Mutating a minibinder against heme oxygenase

The target is a heme oxygenase from Rhodobacterales, a member of an enzyme family that breaks down heme. The site is a mostly helical surface with adjoining loops, and the binder is a 63-residue protein with three helices. All structures and outcomes here are model predictions, and none comes from an experiment.

Target sequence: MRVLLRTATSEDHARLDAHISQLDLREPGPRAVYSRILYRGTLRVGHACQWQAAEATALMARMVEALGPDFPDDNPSHYDVPIEADAAAYVLLGSQMGLSLLRQGLAPAQRTGALAMTPDTAAWTAFSQRIARSATGTEAARRIVDDARRVFGIFQAEAATLLTPAAERTP

Starting binder: MSESERIFAALIRALKEIKDNPERMSKSEWRRILRELRRFFFALMDSDDPEIQKAIIRLLIPS

Structure prediction before any mutation:
């Protein structure tokens, strides 16, 4: 199941990566935008999965709690399509592993916002081992794959909105 | 050297480039290396090799 999730979401991941790669994380402004994308997307994913993301549930709550004070005016609209817990877990845990890798390449003073968070490697290990054993030819597997694509879509939409220059939005 | 070991070595080189040259690197070089870093990392997340999995986790945990 783990390989199916990566293969089926490869293009969605690439589209999100194209947005994120525009941000020079060495600079405080782009770092704040990166954290804001994660915060707003996590709020929308959390609502859609009813705050149940399997092994990622604690990470999801920590992200909202840690980032919320930096963005007190953010109140994104809900994502009203239900999302499977394993789909939310895959994207949230995968994202925190990638984010933790990125922070290793930054100076300590640059590790702010989302880049200050430590990874939940135990949650990743538990999820990864469990999902690797899951069957791939079932309706449940298809729903998890489809929902994982929707979770990437949520983060892509937040990235697209926040990377649009303010001058274009506010003449 | 296995495919996973080769990819892990490439990940370490990409990470080292970012760490050693953060302020001298152009925006396009930064974006290229970040994309390579993420590509190598995600390729290793599917590895069944327990030594590769331990190495990745060790890389991510602050000392």
């Amino acid at each position: 199941m783990r390989v199916l999730l990566r293969t089926a979401t490869s293009e969605d991941h690439a589209r999100l990566d194209a947005h994120i790669s525009q941000l020079d994380l060495r600079e405080p402004g782009p770092r704040a935008v990166y954290s804001r994308i994660l915060y707003r997307g996590t709020l929308r994913v959390g609502h859609a999965c009813q705050w149940q993301a399997a092994e990622a549930t604690a990470l999801m709550a920590r992200m909202v709690e840690a980032l919320g004070p930096d963005f007190p005016d953010d109140n994104p609209s809900h994502y009203d399509v239900p999302i499977e817990a394993d789909a939310a877990a895959y994207v949230l845990l995968g994202s925190q592993m990638g984010l933790s890798l990125l922070r290793q390449g930054l100076a300590p003073a640059q590790r702010t916002g989302a880049l200050a968070m430590t990874p939940d490697t135990a949650a990743w290990t538990a999820f990864s081992q469990r999902i690797a054993r899951s069957a791939t030819g079932t309706e449940a597997a298809r729903r998890i794959v489809d929902d994982a694509r929707r979770v990437f879509g949520i983060f892509q939409a937040e990235a697209a909105t926040l990377l649009t220059p303010a001058a274009e939005r506010t003449p | 050297m296995s495919e996973s070991e080769r990819i892990f070595a490439a990940l370490i080189r990409a990470l080292k480039e970012i760490k050693d040259n953060p302020e001298r690197m152009s925006k396009s070089e930064w974006r290229r290396i970040l994309r390579e870093l993420r590509r190598f990392f995600f390729a290793l997340m599917d590895s069944d090799d327990p030594e590769i999995q331990k190495a990745i986790i060790r890389l991510l945990i602050p000392s």

Each round mutates the parent, the best binder so far, and is compared with it.

1. Q: What does Leu11 to Ala do? A: It is predicted to be harmful. In the parent, this first-helix leucine rests against the target's Leu101. Alanine offers much less hydrophobic surface, which may matter, but the model cannot place the mutant reliably.

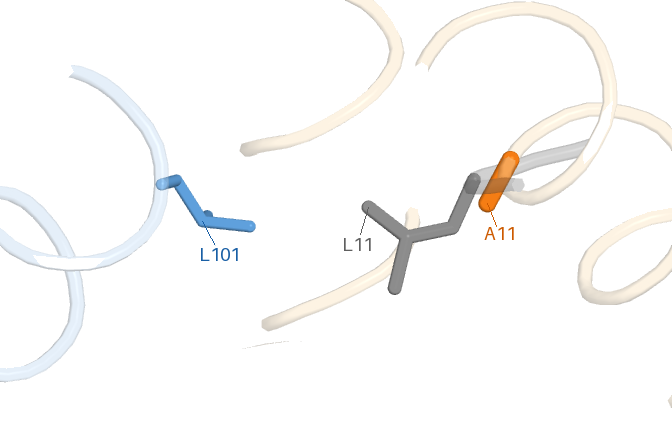
Leu11 to Ala near Leu101, with the old side chain gray, the new one orange and target residues blue. Dashes in these pictures mark polar contacts in a single prediction; the text goes by what most predictions agree on, which may be fewer bonds.

2. Q: How does Trp30 to Tyr fare? A: It is predicted to be harmless, with no clear gain, so the parent stays. The smaller ring, on the second helix, keeps the target's Asp24 and Arg26 but lets go of Leu25 and Leu106. A new hydrogen bond from binder Lys19 to target Gln104 may compensate.

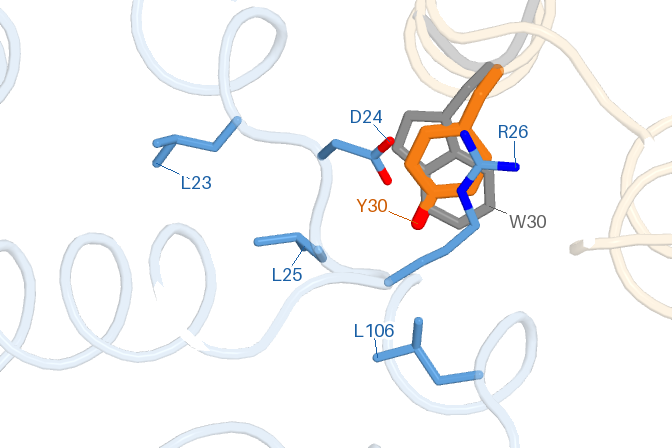
Trp30 to Tyr beside target Asp24, Leu25, Arg26 and Leu106.

3. Q: What about Glu23 to Leu, Asp46 to Leu and Leu60 to Met? A: The predicted effect is neutral, and none is kept. Binder position 23 makes no lasting contact either way. Leu46 trades salt bridges with the target's Arg2 and Arg6 for packing against Arg2 and Tyr90, so those bridges seem replaceable. Met60, on the third helix, still covers target Met97 and Leu101.

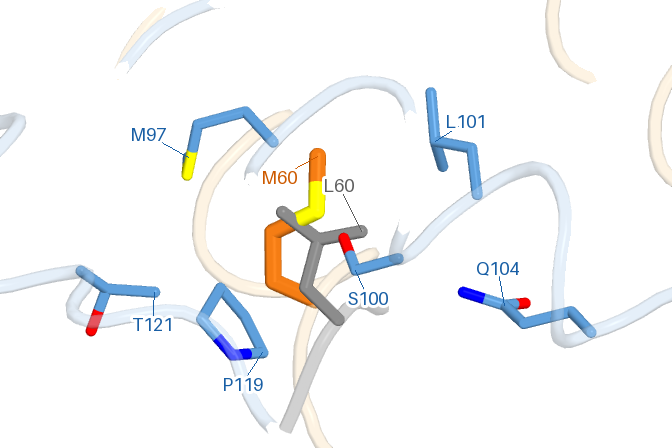
Leu60 to Met among target Met97, Ser100, Leu101 and Thr121.

4. Q: What follows from Leu37 to Gln, Phe42 to Tyr, Ala43 to Asn and Asp48 to Asn? A: The predicted effect is strongly negative, and the binder's placement becomes uncertain. Leu37 had offered a nonpolar partner to the target's Leu101, and loop residue Asp48 a counter-charge to its Arg2. Losing either could hurt, but no single mutation can be blamed.

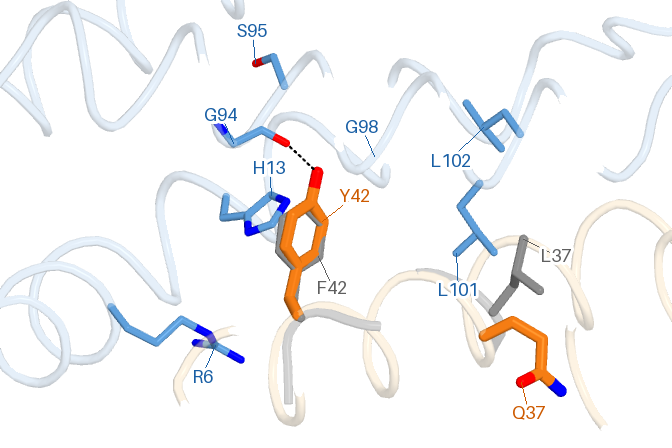
Phe42 to Tyr and Leu37 to Gln, with target Arg6, His13, Leu101 and Leu102.

5. Q: And Phe41 to Tyr, Ile56 to Val, Ile57 to Leu and Ile61 to Leu? A: Together they are predicted to be harmful, with no dependable binding position. In the parent, Phe41 on the second helix lies over the target's Met97, Gly98 and Leu101, where a hydroxyl might be awkward to bury. The other swaps reshape the third helix and tail.

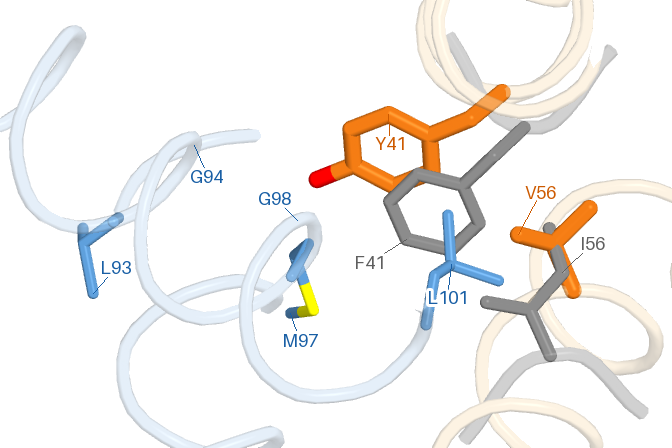
Phe41 to Tyr and Ile56 to Val near target Met97, Gly98 and Leu101.

6. Q: What comes of Arg31 to Phe, Ser47 to Thr and Asp48 to Gln? A: The predicted effect is negative, and the modelled complex is too uncertain to read. Arg31 had met the target's polar Ser21, an unlikely partner for phenylalanine. Asp48 again gives up the charge that paired with target Arg2.

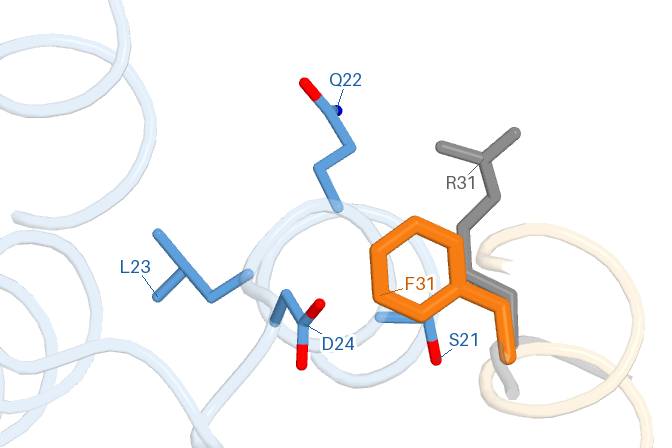
Arg31 to Phe beside target Ser21, Gln22, Leu23 and Asp24.

7. Q: How do Phe41 to Leu, Ala43 to Gly and Leu60 to Gln perform? A: They are predicted to be very harmful, leaving no trustworthy fit. Glutamine puts a polar group where Leu60 covered the target's Met97 and Leu101, and glycine may loosen the second helix. The part played by Leu41 cannot be separated out.

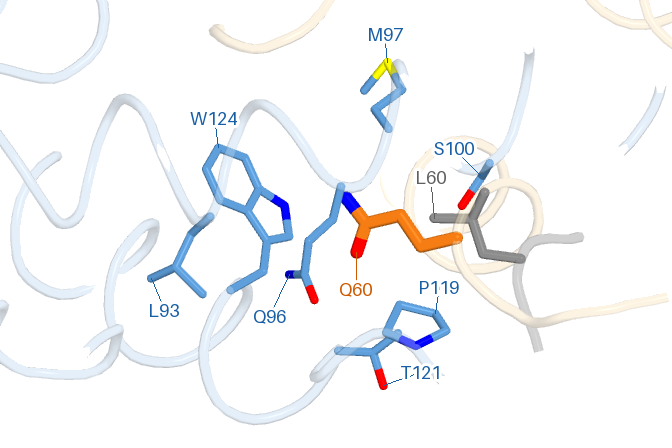
Leu60 to Gln near target Met97, Ser100, Thr121 and Trp124.

8. Q: What happens with Arg31 to Asp, Phe41 to Ser and Phe42 to Trp? A: The predicted effect is sharply negative, and the model settles on no convincing arrangement. Ser41 removes most of a hydrophobic side chain facing the target's Leu101. Trp42 may be too bulky where phenylalanine met target Arg6 and His13.

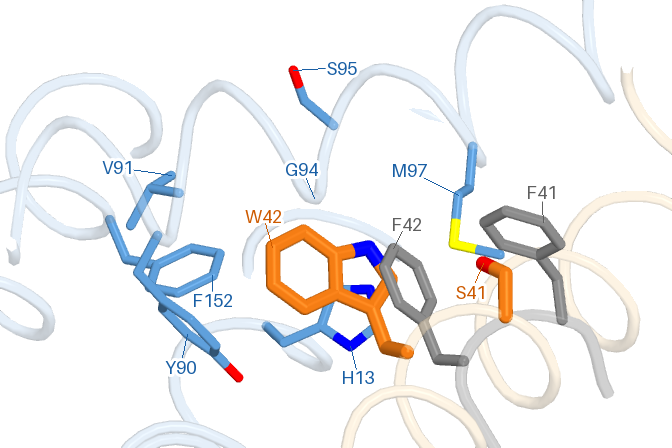
Phe42 to Trp and Phe41 to Ser, with target His13, Tyr90, Gly94 and Met97.

9. Q: What does Pro22 to Gln do? A: It is predicted to be helpful, and this becomes the parent. At the end of the first helix, glutamine keeps the backbone hydrogen bond to the target's Arg26 and now lies against that residue. It also hydrogen bonds to target Gln110 and the backbone of Gly105. The longer, polar side chain appears to reach partners that proline cannot.

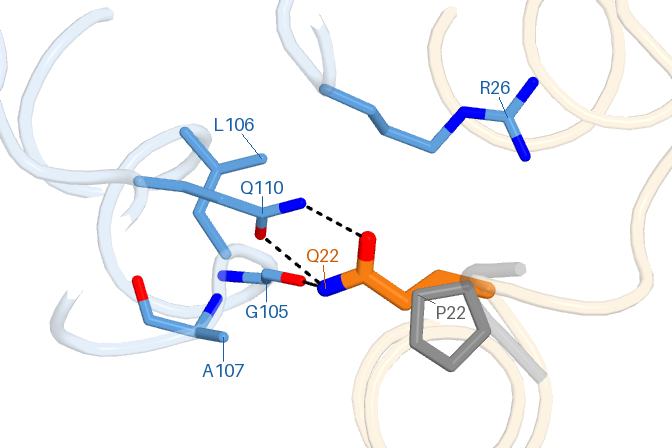
Pro22 to Gln among target Arg26, Gly105 and Gln110.

10. Q: What about Lys19 to Glu, Lys27 to Met, Leu37 to Ile and Phe41 to Leu? A: The set is predicted to be harmful. Met27 gains contact with target residues Gln22 to Asp24, and Ile37 retains Leu101. However, Leu41 loses target Gly98, and the binder's Leu15 and Gln22 lose packing against Gln104 and Arg26 respectively. A looser first helix may outweigh the gains.

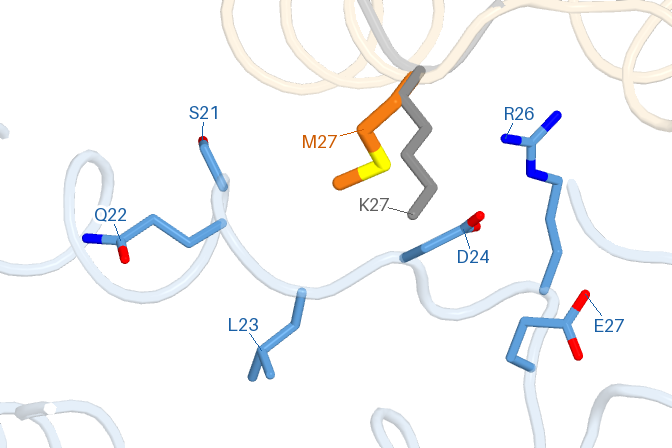
Lys27 to Met beside target Gln22, Leu23 and Asp24.

11. Q: How do Glu3 to Arg, Phe41 to Leu and Met45 to Leu fare? A: They are predicted to be very harmful. Binder position 3 stays clear of the target. Leu41 holds only the target's Leu101, while Leu45 keeps Met97 and Trp124 but loses a backbone hydrogen bond to Arg2. These modest shifts do not explain so large a drop.

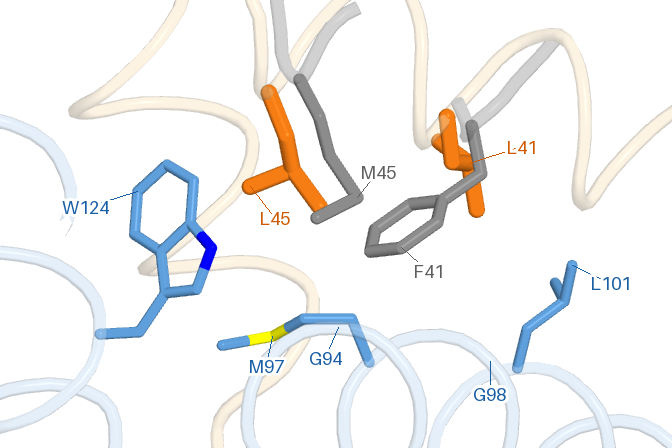
Met45 to Leu and Phe41 to Leu near target Met97, Leu101 and Trp124.

12. Q: What results from Trp30 to Tyr, Phe40 to Met and Ile61 to Ala? A: The predicted effect is positive, and all three enter the parent. Tyr30 gives up the target's Leu106, positions 40 and 61 hardly engage the target, and binder Leu59 gains a backbone hydrogen bond to target Gln104. Other contacts vanish, including that of binder Leu11 with Leu101, so the gain has no clear explanation.

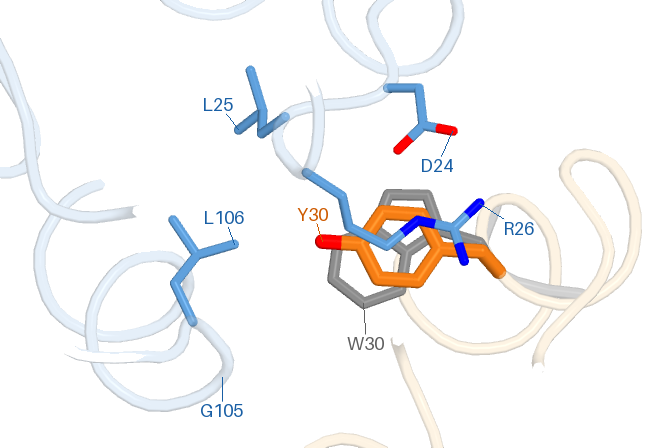
Trp30 to Tyr near target Asp24, Arg26 and Leu106.

13. Q: And Lys27 to Phe, Phe41 to Leu, Met45 to Leu and Asp46 to Gln? A: These are predicted to be helpful, and all carry forward. Near the start of the second helix, Phe27 lies along target residues Gln22 to Asp24, which lysine scarcely reached. Gln46 trades a salt bridge with the target's Arg6 for a hydrogen bond to Tyr90, while touching Arg2 and Arg6. Leu41 and Leu45 behave as in round 11, so their new companions or the changed parent probably make the difference.

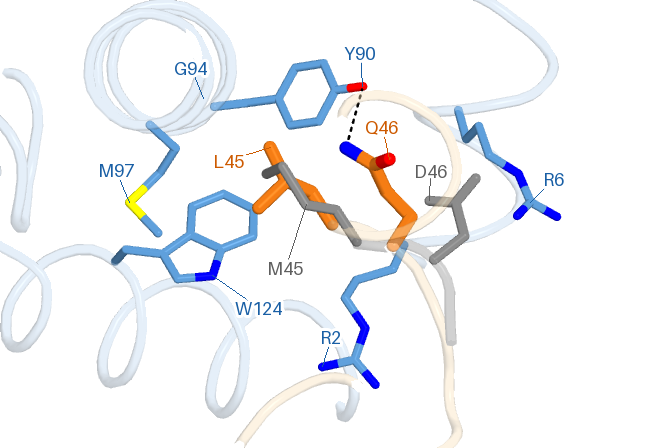
Met45 to Leu and Asp46 to Gln, with target Arg2, Arg6, Tyr90, Met97 and Trp124.

14. Q: What does Pro62 to Ala do? A: The predicted effect is negative. In the binder's tail, proline sits against the target's Thr118 and Pro119. Alanine leaves them and forms a backbone hydrogen bond to Gln104, while binder Ile57 loses target Trp124. The rigid ring may help hold this end in place.

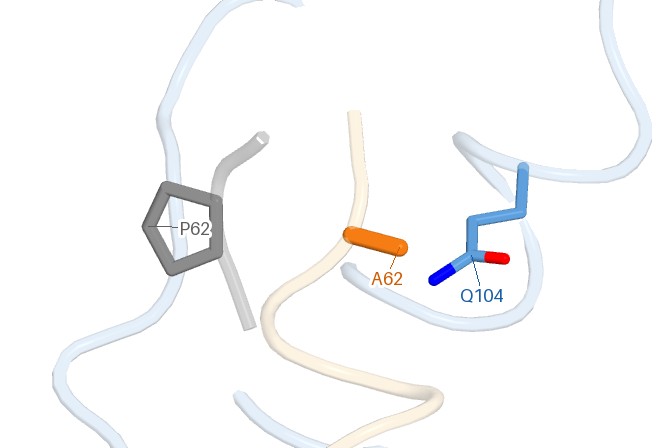
Pro62 to Ala near target Gln104, with the old binder laid onto the new pose.

15. Q: What about Phe27 to Pro, Arg35 to Asp, Arg38 to Ala and Phe42 to Tyr? A: The combination is predicted to be harmful. The arginines' salt bridges to the target's Asp17 disappear, and Asp35 brings a like charge close to it. Pro27 only grazes the target loop. Tyr42 adds hydrogen bonds to target Thr9 and Tyr90, apparently too little to compensate.

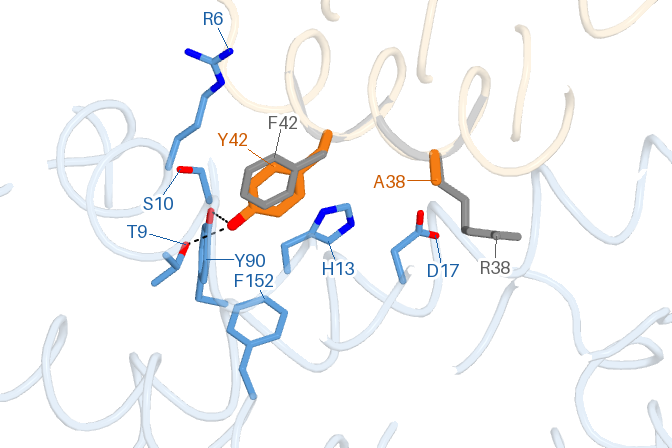
Phe42 to Tyr and Arg38 to Ala, with target Thr9, His13, Asp17 and Tyr90.

16. Q: How does Ile57 to Phe fare? A: It is predicted to be harmful. The ring, on the third helix, keeps the target's Thr121 and Trp124 and adds Met97. Yet binder Arg35 loses its salt bridge to Asp17, and Arg31 a hydrogen bond to Ser21, suggesting that the extra bulk shifts the binder.

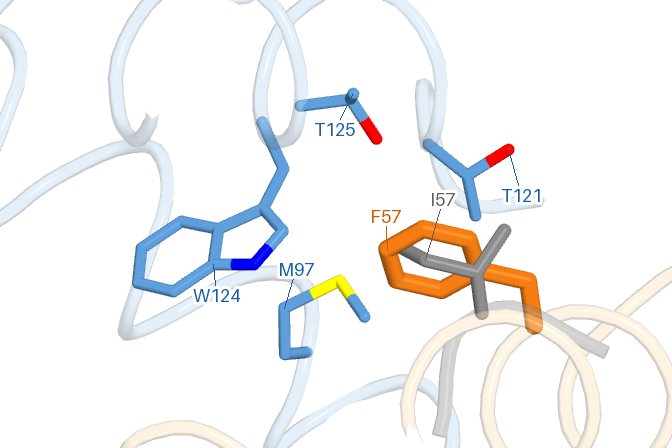
Ile57 to Phe among target Met97, Thr121 and Trp124.

17. Q: What follows from Phe27 to Tyr, Leu34 to Ile and Leu45 to Tyr? A: The predicted effect is negative. Tyr27 hydrogen bonds to the backbone of target Gln22 but loses Leu23, and Ile34 keeps target Leu102. Tyr45 gains a backbone hydrogen bond to the target's Arg2 but loses Met97. The added bonds may not repay the lost hydrophobic packing.

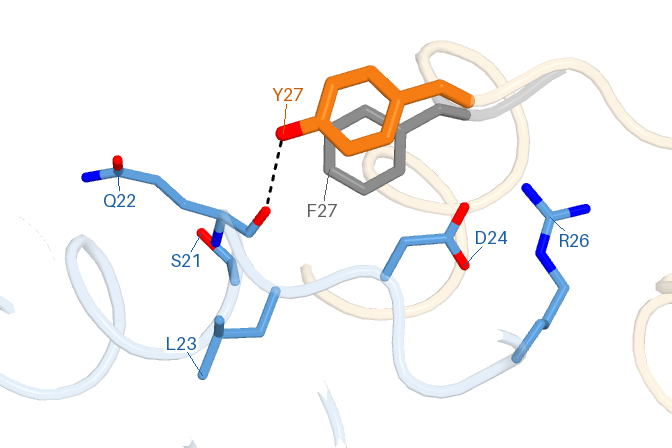
Phe27 to Tyr beside target Gln22, Leu23 and Asp24.

The best design comes from round 13 and includes the mutations of rounds 9 and 12. It is predicted to be far better than the start, with a confidently modelled interface.

Final binder: MSESERIFAALIRALKEIKDNQERMSFSEYRRILRELRRMLFALLQSDDPEIQKAIIRLLAPS

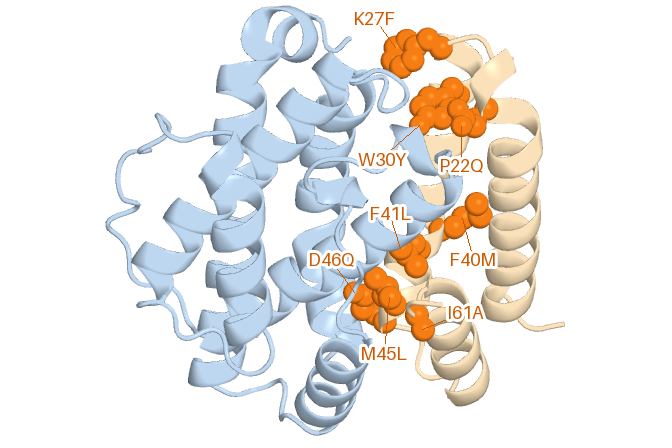
The final complex, with the target pale blue, the binder pale orange and side chains that differ from the start as orange spheres.

So what does this target want? The predictions favor a hydrophobic center, with binder leucines at 11, 15, 34, 37, 41, 45 and 60 covering the target's Met97, Leu101, Leu102 and Trp124. Around it, they favor Phe27 against the target loop, Phe42 by His13, Ile57 by Trp124 and Pro62 on Thr118 and Pro119.

At the rim they favor matched polar groups: binder Gln22 reaching Gln110, Arg31 meeting Ser21, Arg35 and Arg38 pairing with Asp17, Gln46 bonding to Tyr90, and Asp48 facing Arg2.

They disfavor small or polar residues in the center, negative charge near the target's Asp17, and extra bulk at binder position 57. Single mutations support Leu11, Gln22, Ile57 and Pro62 directly, while the other preferences are inferred from contacts and grouped changes.